# Fitting a minibinder to UPF0235 protein PYK22_02416

An arginine on a strand of the target, the bacterial UPF0235 protein PYK22_02416, meets both helices of a 65-residue minibinder.

Target sequence: MIRFTERAGDLLFEVRVVPRAARSRIVGEQAGALRVQLAAPPVDGAANEELVRVLAEALGVSPSAIEIVRGEKSRVKQIRVRGFDGGEKLQRLAASNARR

Starting binder: SKERRMISKIVDTLFKIEDKVADAEDYLLERQAREGSEEIQEMIEILYEISSILFKMKVELIALL

This is the structural model for those sequences.
């Protein structure tokens, strides 16, 4: 189960990034955080931009609705999705991709 | 403010702690997949509880910034 909370209409949750993968994609859940593979090293702005793109596509929101609140230089990152109450969509996304 | 700077530093420290907890969780999950024991499972559950506490602390402290 992904740990999330809702605050002022925003959804907050955590991502664990797996760097230097063959392609960028969501791969499931680990320890309450969404696991996301990125094709780039985890330490610069290009990787963070790619993370935002992957999450936006998966959640069906604009990239501008997604913010890395903290942990930009960490493999564990806190994500805010503005104006989004889709915690159930987040759980389904994590469970669906975990079987892959 | 001085308080906000202190809170920001505490949050940064919590993320550093979370990285270490995540490393330990990765290690124990790898061992559980190979060995499968009640003792390893108990350690994993303790680390999951710590991760849950850290998540709650980060959410609450960041809200003050």
């Amino acid at each position: 189960m992904i740990r999330f909370t809702e605050r002022a209409g925003d959804l907050l949750f955590e991502v664990r990034v797996v760097p230097r993968a063959a392609r960028s994609r969501i791969v499931g859940e680990q320890a309450g955080a969404l696991r996301v593979q990125l094709a780039a090293p985890p330490v610069d702005g290009a990787a963070n931009e790619e993370l935002v793109r992957v999450l936006a596509e998966a959640l069906g929101v604009s990239p501008s609705a997604i913010e890395i609140v903290r942990g930009e230089k960490s493999r564990v990152k806190q994500i805010r999705v503005r104006g989004f109450d889709g915690g159930e969509k987040l759980q389904r996304l994590a469970a669906s991709n975990a079987r892959r | 403010s001085k308080e906000r700077r202190m809170i920001s530093k505490i949050v940064d420290t919590l993320f550093k702690i979370e990285d270490k907890v995540a490393d330990a969780e990765d290690y124990l999950l790898e061992r559980q997949a190979r060995e499968g024991s009640e003792e390893i499972q108990e350690m994993i559950e303790i680390l999951y509880e710590i991760s849950s506490i850290l998540f709650k602390m980060k959410v609450e402290l960041i809200a003050l910034l």

That arginine is the target's R70. All structures and outcomes here are computed rather than measured, so real binding may differ. Mutations are always in the binder, and each mutant is compared with the baseline, the best design so far.

## The acidic face of helix 1 and the contacts of helix 2

Q: E18 pairs with target R16 and rests on V76, close to the like-charged E14. Binder D19 hydrogen-bonds to target S74. Would E18D with D19L be expected to raise or lower binding?

A: Neither; predicted binding is about unchanged, and the baseline stays. D18 loses the salt bridge but remains near target E14, while L19 only grazes the target. The lost polar contacts seem dispensable here.

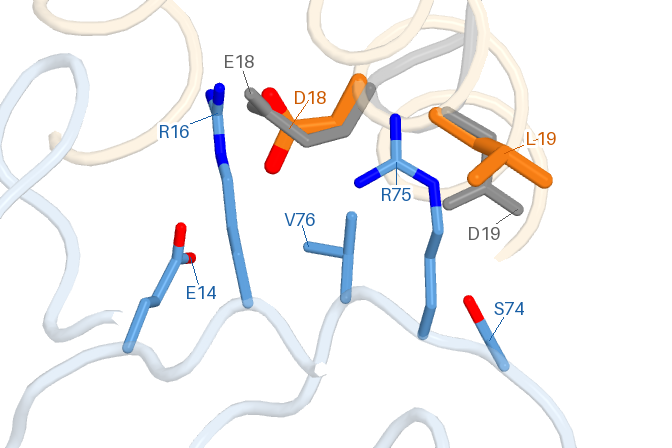
E18D and D19L near target E14, R16 and S74, with old side chains gray, new ones orange and target residues blue. Throughout, dashed lines are the polar contacts of just the one model drawn; a bond that most other predictions lack is treated as absent in the text.

Q: S52 lies against target R3, and E60 only brushes target R7. What would you expect from S52D with E60P?

A: Expect weaker binding, likely. No reliable pose emerges. Proline may disrupt helix 2, though its effect cannot be separated from the aspartate's.

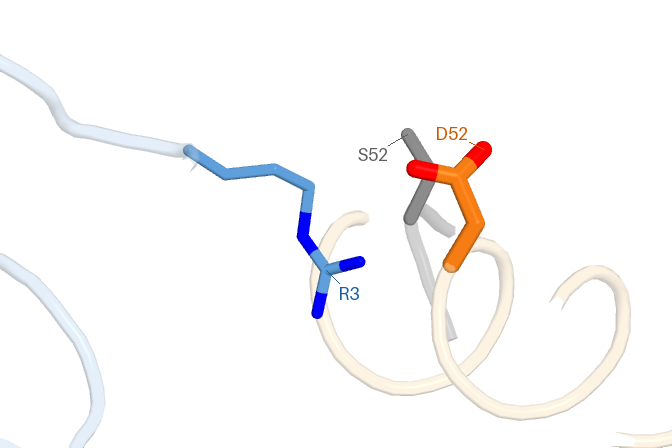
S52D beside target R3.

Q: E25 forms a salt bridge with target R16, and I62 touches target V69 and R70. Is the E25H, I62L mutant a stronger or weaker binder than the baseline?

A: Neither; it is predicted to bind equivalently and is set aside. H25 lies on target Q30 and A31, and L62 keeps only target R70. The new packing may offset lost links to target R16 and R75.

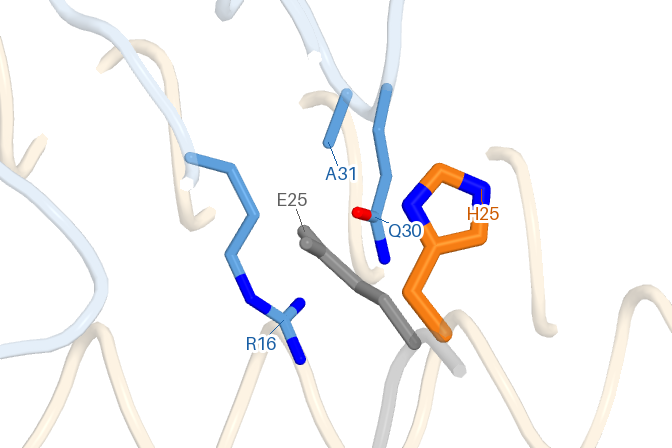
E25H with target R16, Q30 and A31.

Q: D19 bonds to target S74, while I62 covers target V69 and R70. Would D19E with I62H raise or lower binding?

A: Lower it, the prediction suggests. The pose is uncertain, so contacts cannot explain this, but polar histidine may suit that packing site less than isoleucine or leucine.

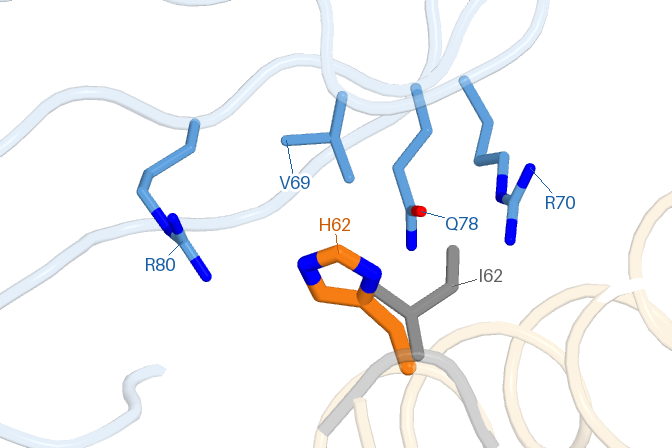
I62H among target V69, R70, Q78 and R80.

Q: A22 makes a backbone hydrogen bond to target R75, and E25 pairs with target R16. What would you expect from A22Y with E25L?

A: Expect stronger binding, probably, and both mutations join the baseline. Y22 spreads over target R16, Q30, A31, A33 and V76, while L25 makes little contact. Salt bridges rearrange: binder D19 replaces D26 at target R75, and binder D23 gains target R16. The ring plausibly fills space that alanine leaves empty, though neither mutation is tested alone.

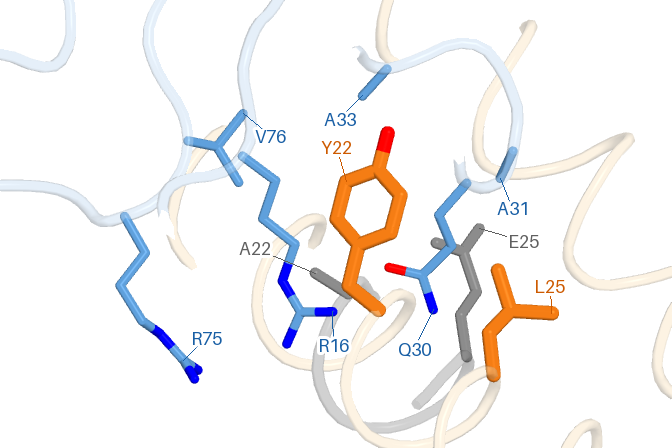
A22Y and E25L with target R16, Q30, A31, A33 and V76.

## The aromatic contacts and their neighbours

Q: V11 touches target R70, and F55 sits against target R3, F4, F13 and E14. Is the V11I, F55W mutant a stronger or weaker binder?

A: A weaker one, as modelled. I11 still touches target R70, but W55 misses target F13. Binder F15 also loses target G71, and binder S52 loses target R3. The two larger side chains may fit poorly together in these surroundings.

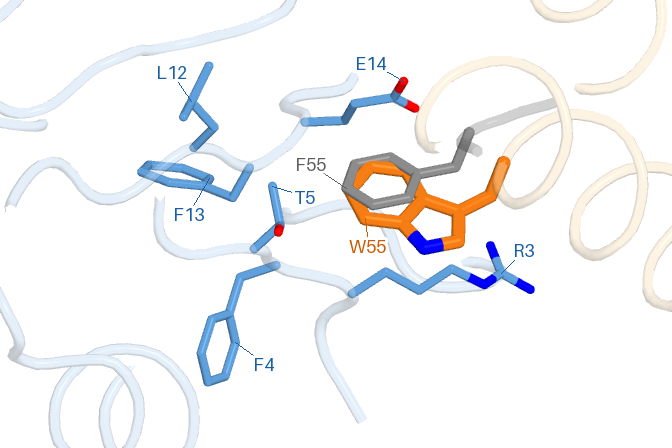
F55W with target R3, F4, F13 and E14.

Q: S52 and F55 both touch target R3, with the ring also reaching target F4, F13 and E14. Would S52E with F55M raise or lower binding?

A: Lower it sharply, by prediction, leaving no dependable pose. Flexible methionine may be a poor substitute for a flat ring, and glutamate may crowd position 52.

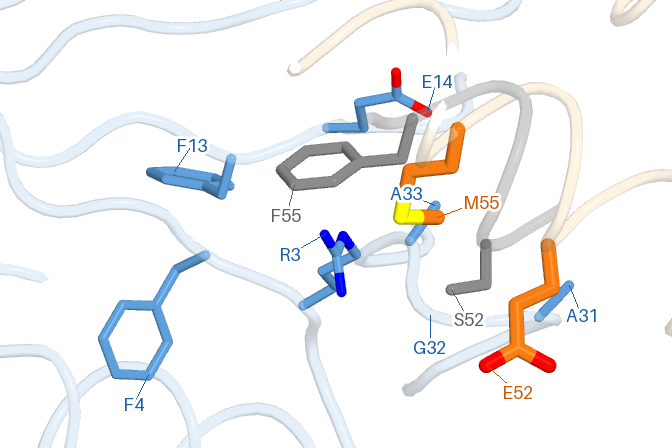
S52E and F55M near target R3, F4, F13 and E14.

Q: F15 rests on target R70, G71, V76 and K77. D26 pairs with target R16 and bonds to target Q30. What would you expect from F15Q with D26Y?

A: Expect weaker binding, likely. The binder shifts, and Q15 only skims the target. Y26 hydrogen-bonds to the target's E29 and A31 backbone, apparently too little to repay the lost ring and salt bridge.

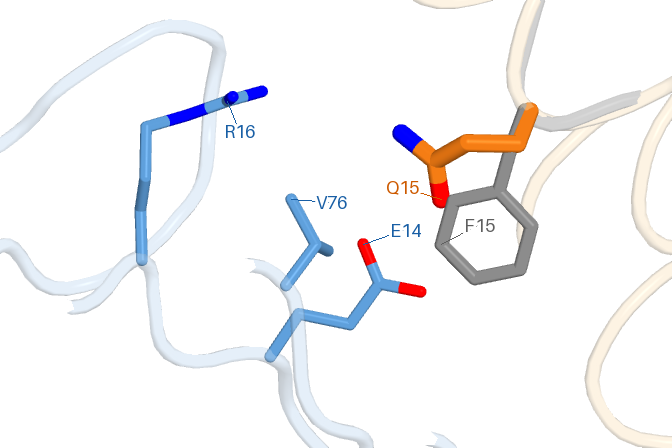
F15Q near target E14, R16 and V76, with the old binder laid onto the new pose.

## Helix 1 along the target's R16 and R75

Q: D19 forms a salt bridge with target R75, and D23 with target R16 and R75. Is the D19P, D23K mutant a stronger or weaker binder?

A: A far weaker one in the prediction, with no settled pose. Lysine probably repels the arginines, while proline removes another acid and may distort the helix.

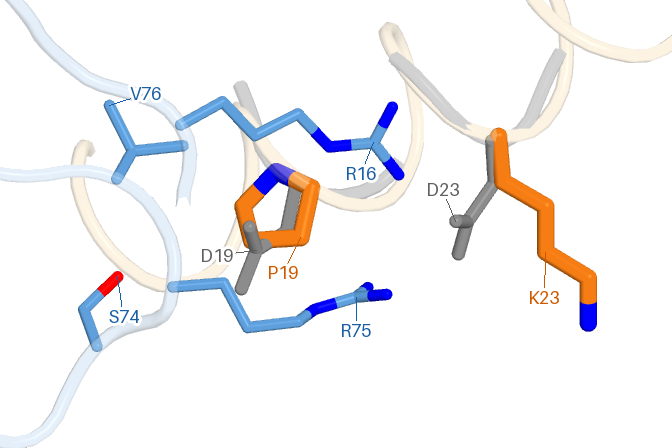
D19P and D23K near target R16 and R75, with the mutant laid onto the earlier design's pose.

Q: F15 lies across target R70, G71, V76 and K77, and D19 pairs with target R75. Would F15M with D19Q raise or lower binding?

A: Lower it, according to the model. M15 keeps those neighbours except G71, and neutral Q19 gives up the salt bridge. Binder I62 also slips off target R70. Losing either the ring or the charge could be responsible.

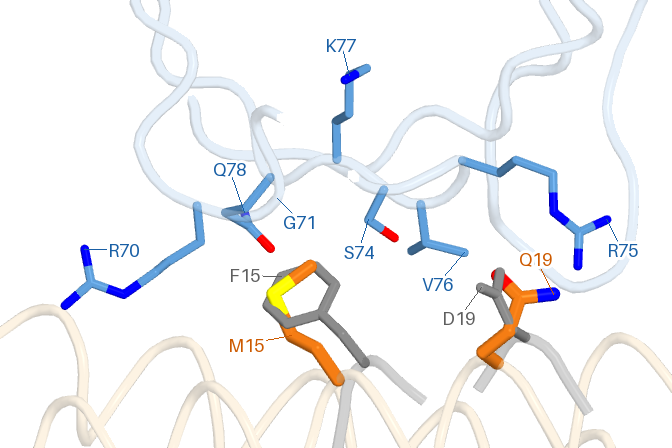
F15M and D19Q with target R70, G71, R75, V76 and K77.

Q: F15 nestles against target R70 and K77. Y48 touches target A31 and makes a backbone hydrogen bond to target R3. What would you expect from F15R with Y48S?

A: Expect much weaker binding, likely. The binder cannot be placed with confidence. Two rings disappear, and R15 presumably brings positive charge to an already positive patch.

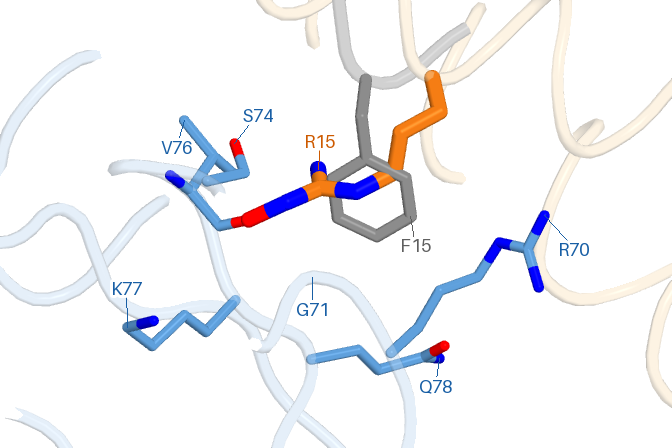
F15R with target R70, G71, V76 and K77.

Q: E18 touches target V76 near target E14, and D26 engages target R16 and Q30. Is the E18R, D26N mutant a stronger or weaker binder?

A: A far weaker one, as computed, and no trustworthy pose shows why. Arginine might pair with target E14, but it is bulky and the wider surface is positive. Asparagine also cannot keep the salt bridge to target R16.

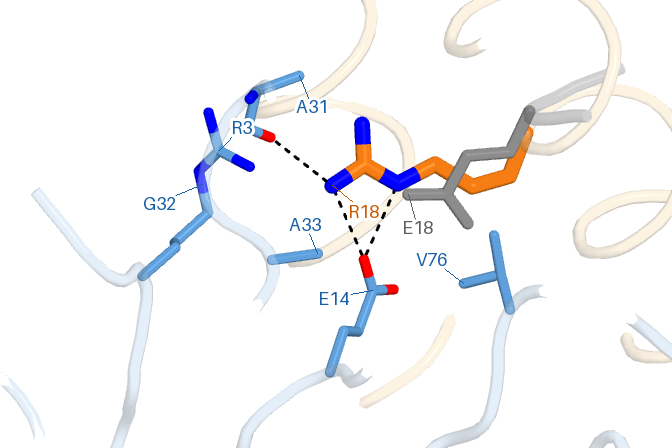
E18R with target R3, E14 and V76.

Q: D19 pairs with target R75, while L29 scarcely reaches target Q30. Would D19E with L29E raise or lower binding?

A: Raise it, the model predicts, and both mutations enter the baseline. E19 keeps the salt bridge, leans on target R75, and hydrogen-bonds to its backbone and to target S74. Binder E29 bonds to target Q30. Glutamate's reach plausibly helps at both sites, which casts suspicion on histidine in the earlier D19E, I62H mutant.

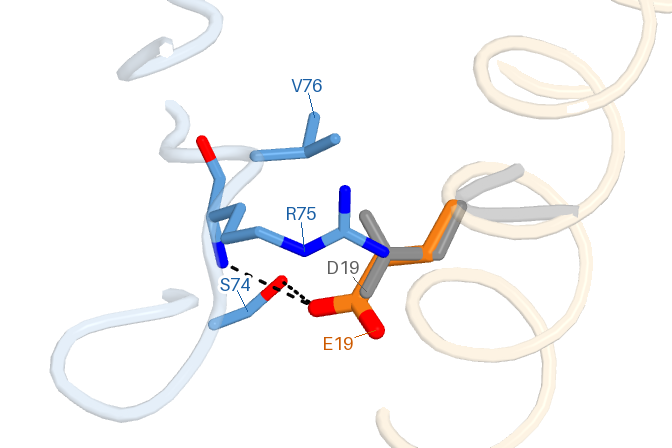
D19E with target S74, R75 and V76.

## The patch around the target's F13 and E14

Q: D26 holds target R16 and Q30, and F55 covers target R3, F4, F13 and E14. What would you expect from D26T with F55E?

A: Expect far weaker binding, probably. No convincing pose appears. A salt-bridging acid is removed, and E55 likely trades aromatic packing for repulsion from target E14.

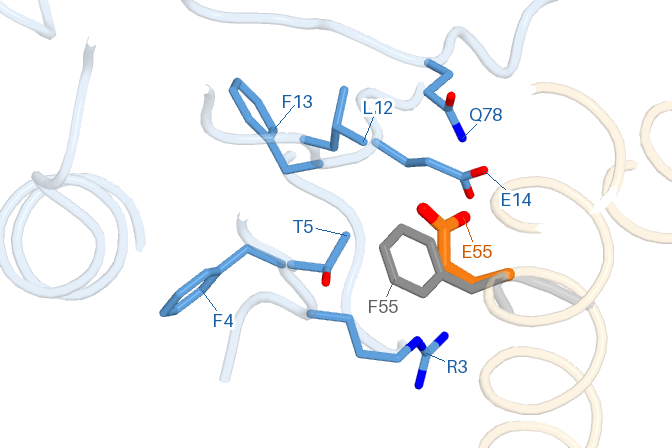
F55E near target F4, F13 and E14, with the mutant laid onto the earlier design's pose.

Q: E18 rests on target V76 with its charge near target E14, which F55 touches along with target R3, F4 and F13. Is the E18S, F55W mutant a stronger or weaker binder?

A: A far stronger one by prediction, and it becomes the baseline. S18 keeps target V76 without the like charge, and W55 extends the old ring's contacts to target L12 and Q78. Binder Y22 leaves target Q30 and A31 and bonds to target E14. Since F55W with V11I fares worse, tryptophan's value seems to depend on context; the small, neutral serine may let the rings settle.

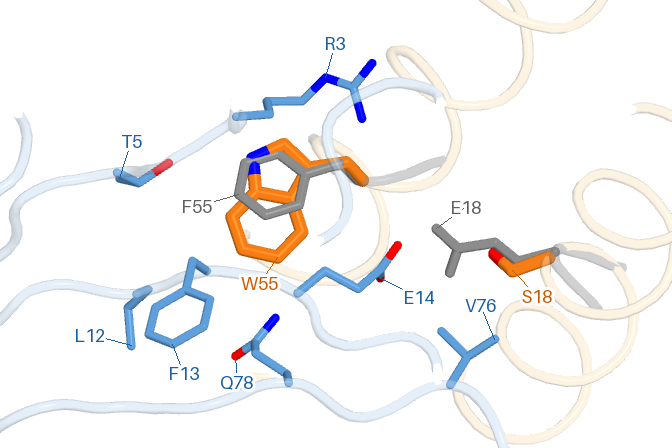
E18S and F55W with target L12, F13, E14, V76 and Q78.

Q: E45 has no lasting target contact, while W55 spans target R3, F4, L12, F13, E14 and Q78. Would E45R with W55Y raise or lower binding?

A: Neither; modelled binding is about the same, so the baseline stays. R45 also finds no steady partner. Y55 packs less widely, against target R3 and E14, but hydrogen bonds to the target's T5 and L12 backbone may compensate.

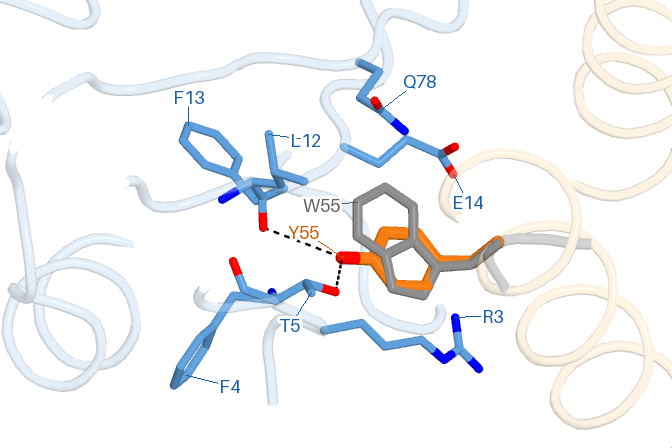
W55Y with target R3, T5, L12 and E14.

## The whole interface

The best design carries E18S, D19E, A22Y, E25L, L29E and F55W, and is predicted to bind far better than the start, with a confidently modelled interface.

Final binder: SKERRMISKIVDTLFKISEKVYDALDYLEERQAREGSEEIQEMIEILYEISSILWKMKVELIALL

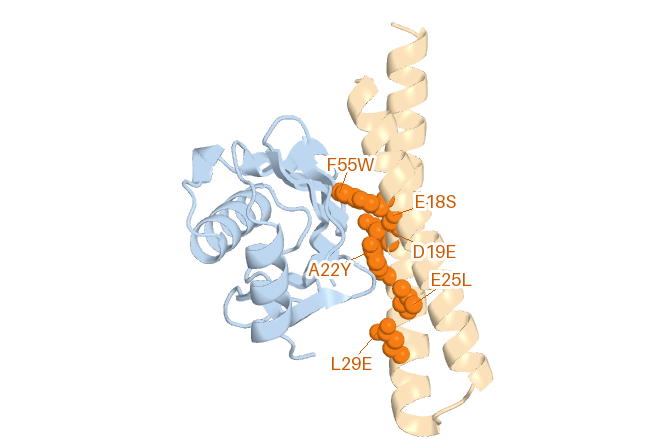
The final complex, with the target pale blue, the binder pale orange and side chains that differ from the start as orange spheres.

The predictions favor aromatic rings bordered by acids, though paired mutations leave individual credit uncertain. The preferred binder has phenylalanine at 15 against target R70 and K77, tyrosine at 22 over target R16 and V76, and tryptophan or tyrosine at 55 by target R3 and E14. Glutamate at 19 and aspartates at 23 and 26 match target R75 and R16, while glutamate at 29 reaches target Q30. A small, neutral residue suits 18 alongside W55. Binder S8, V11, D12 and an aliphatic residue at 62 surround target R70.

The same predictions disfavor proline within either helix, positive charge along helix 1's contact face, loss of its arginine-facing acids at 23 and 26, and nonaromatic replacements at 15 or 55.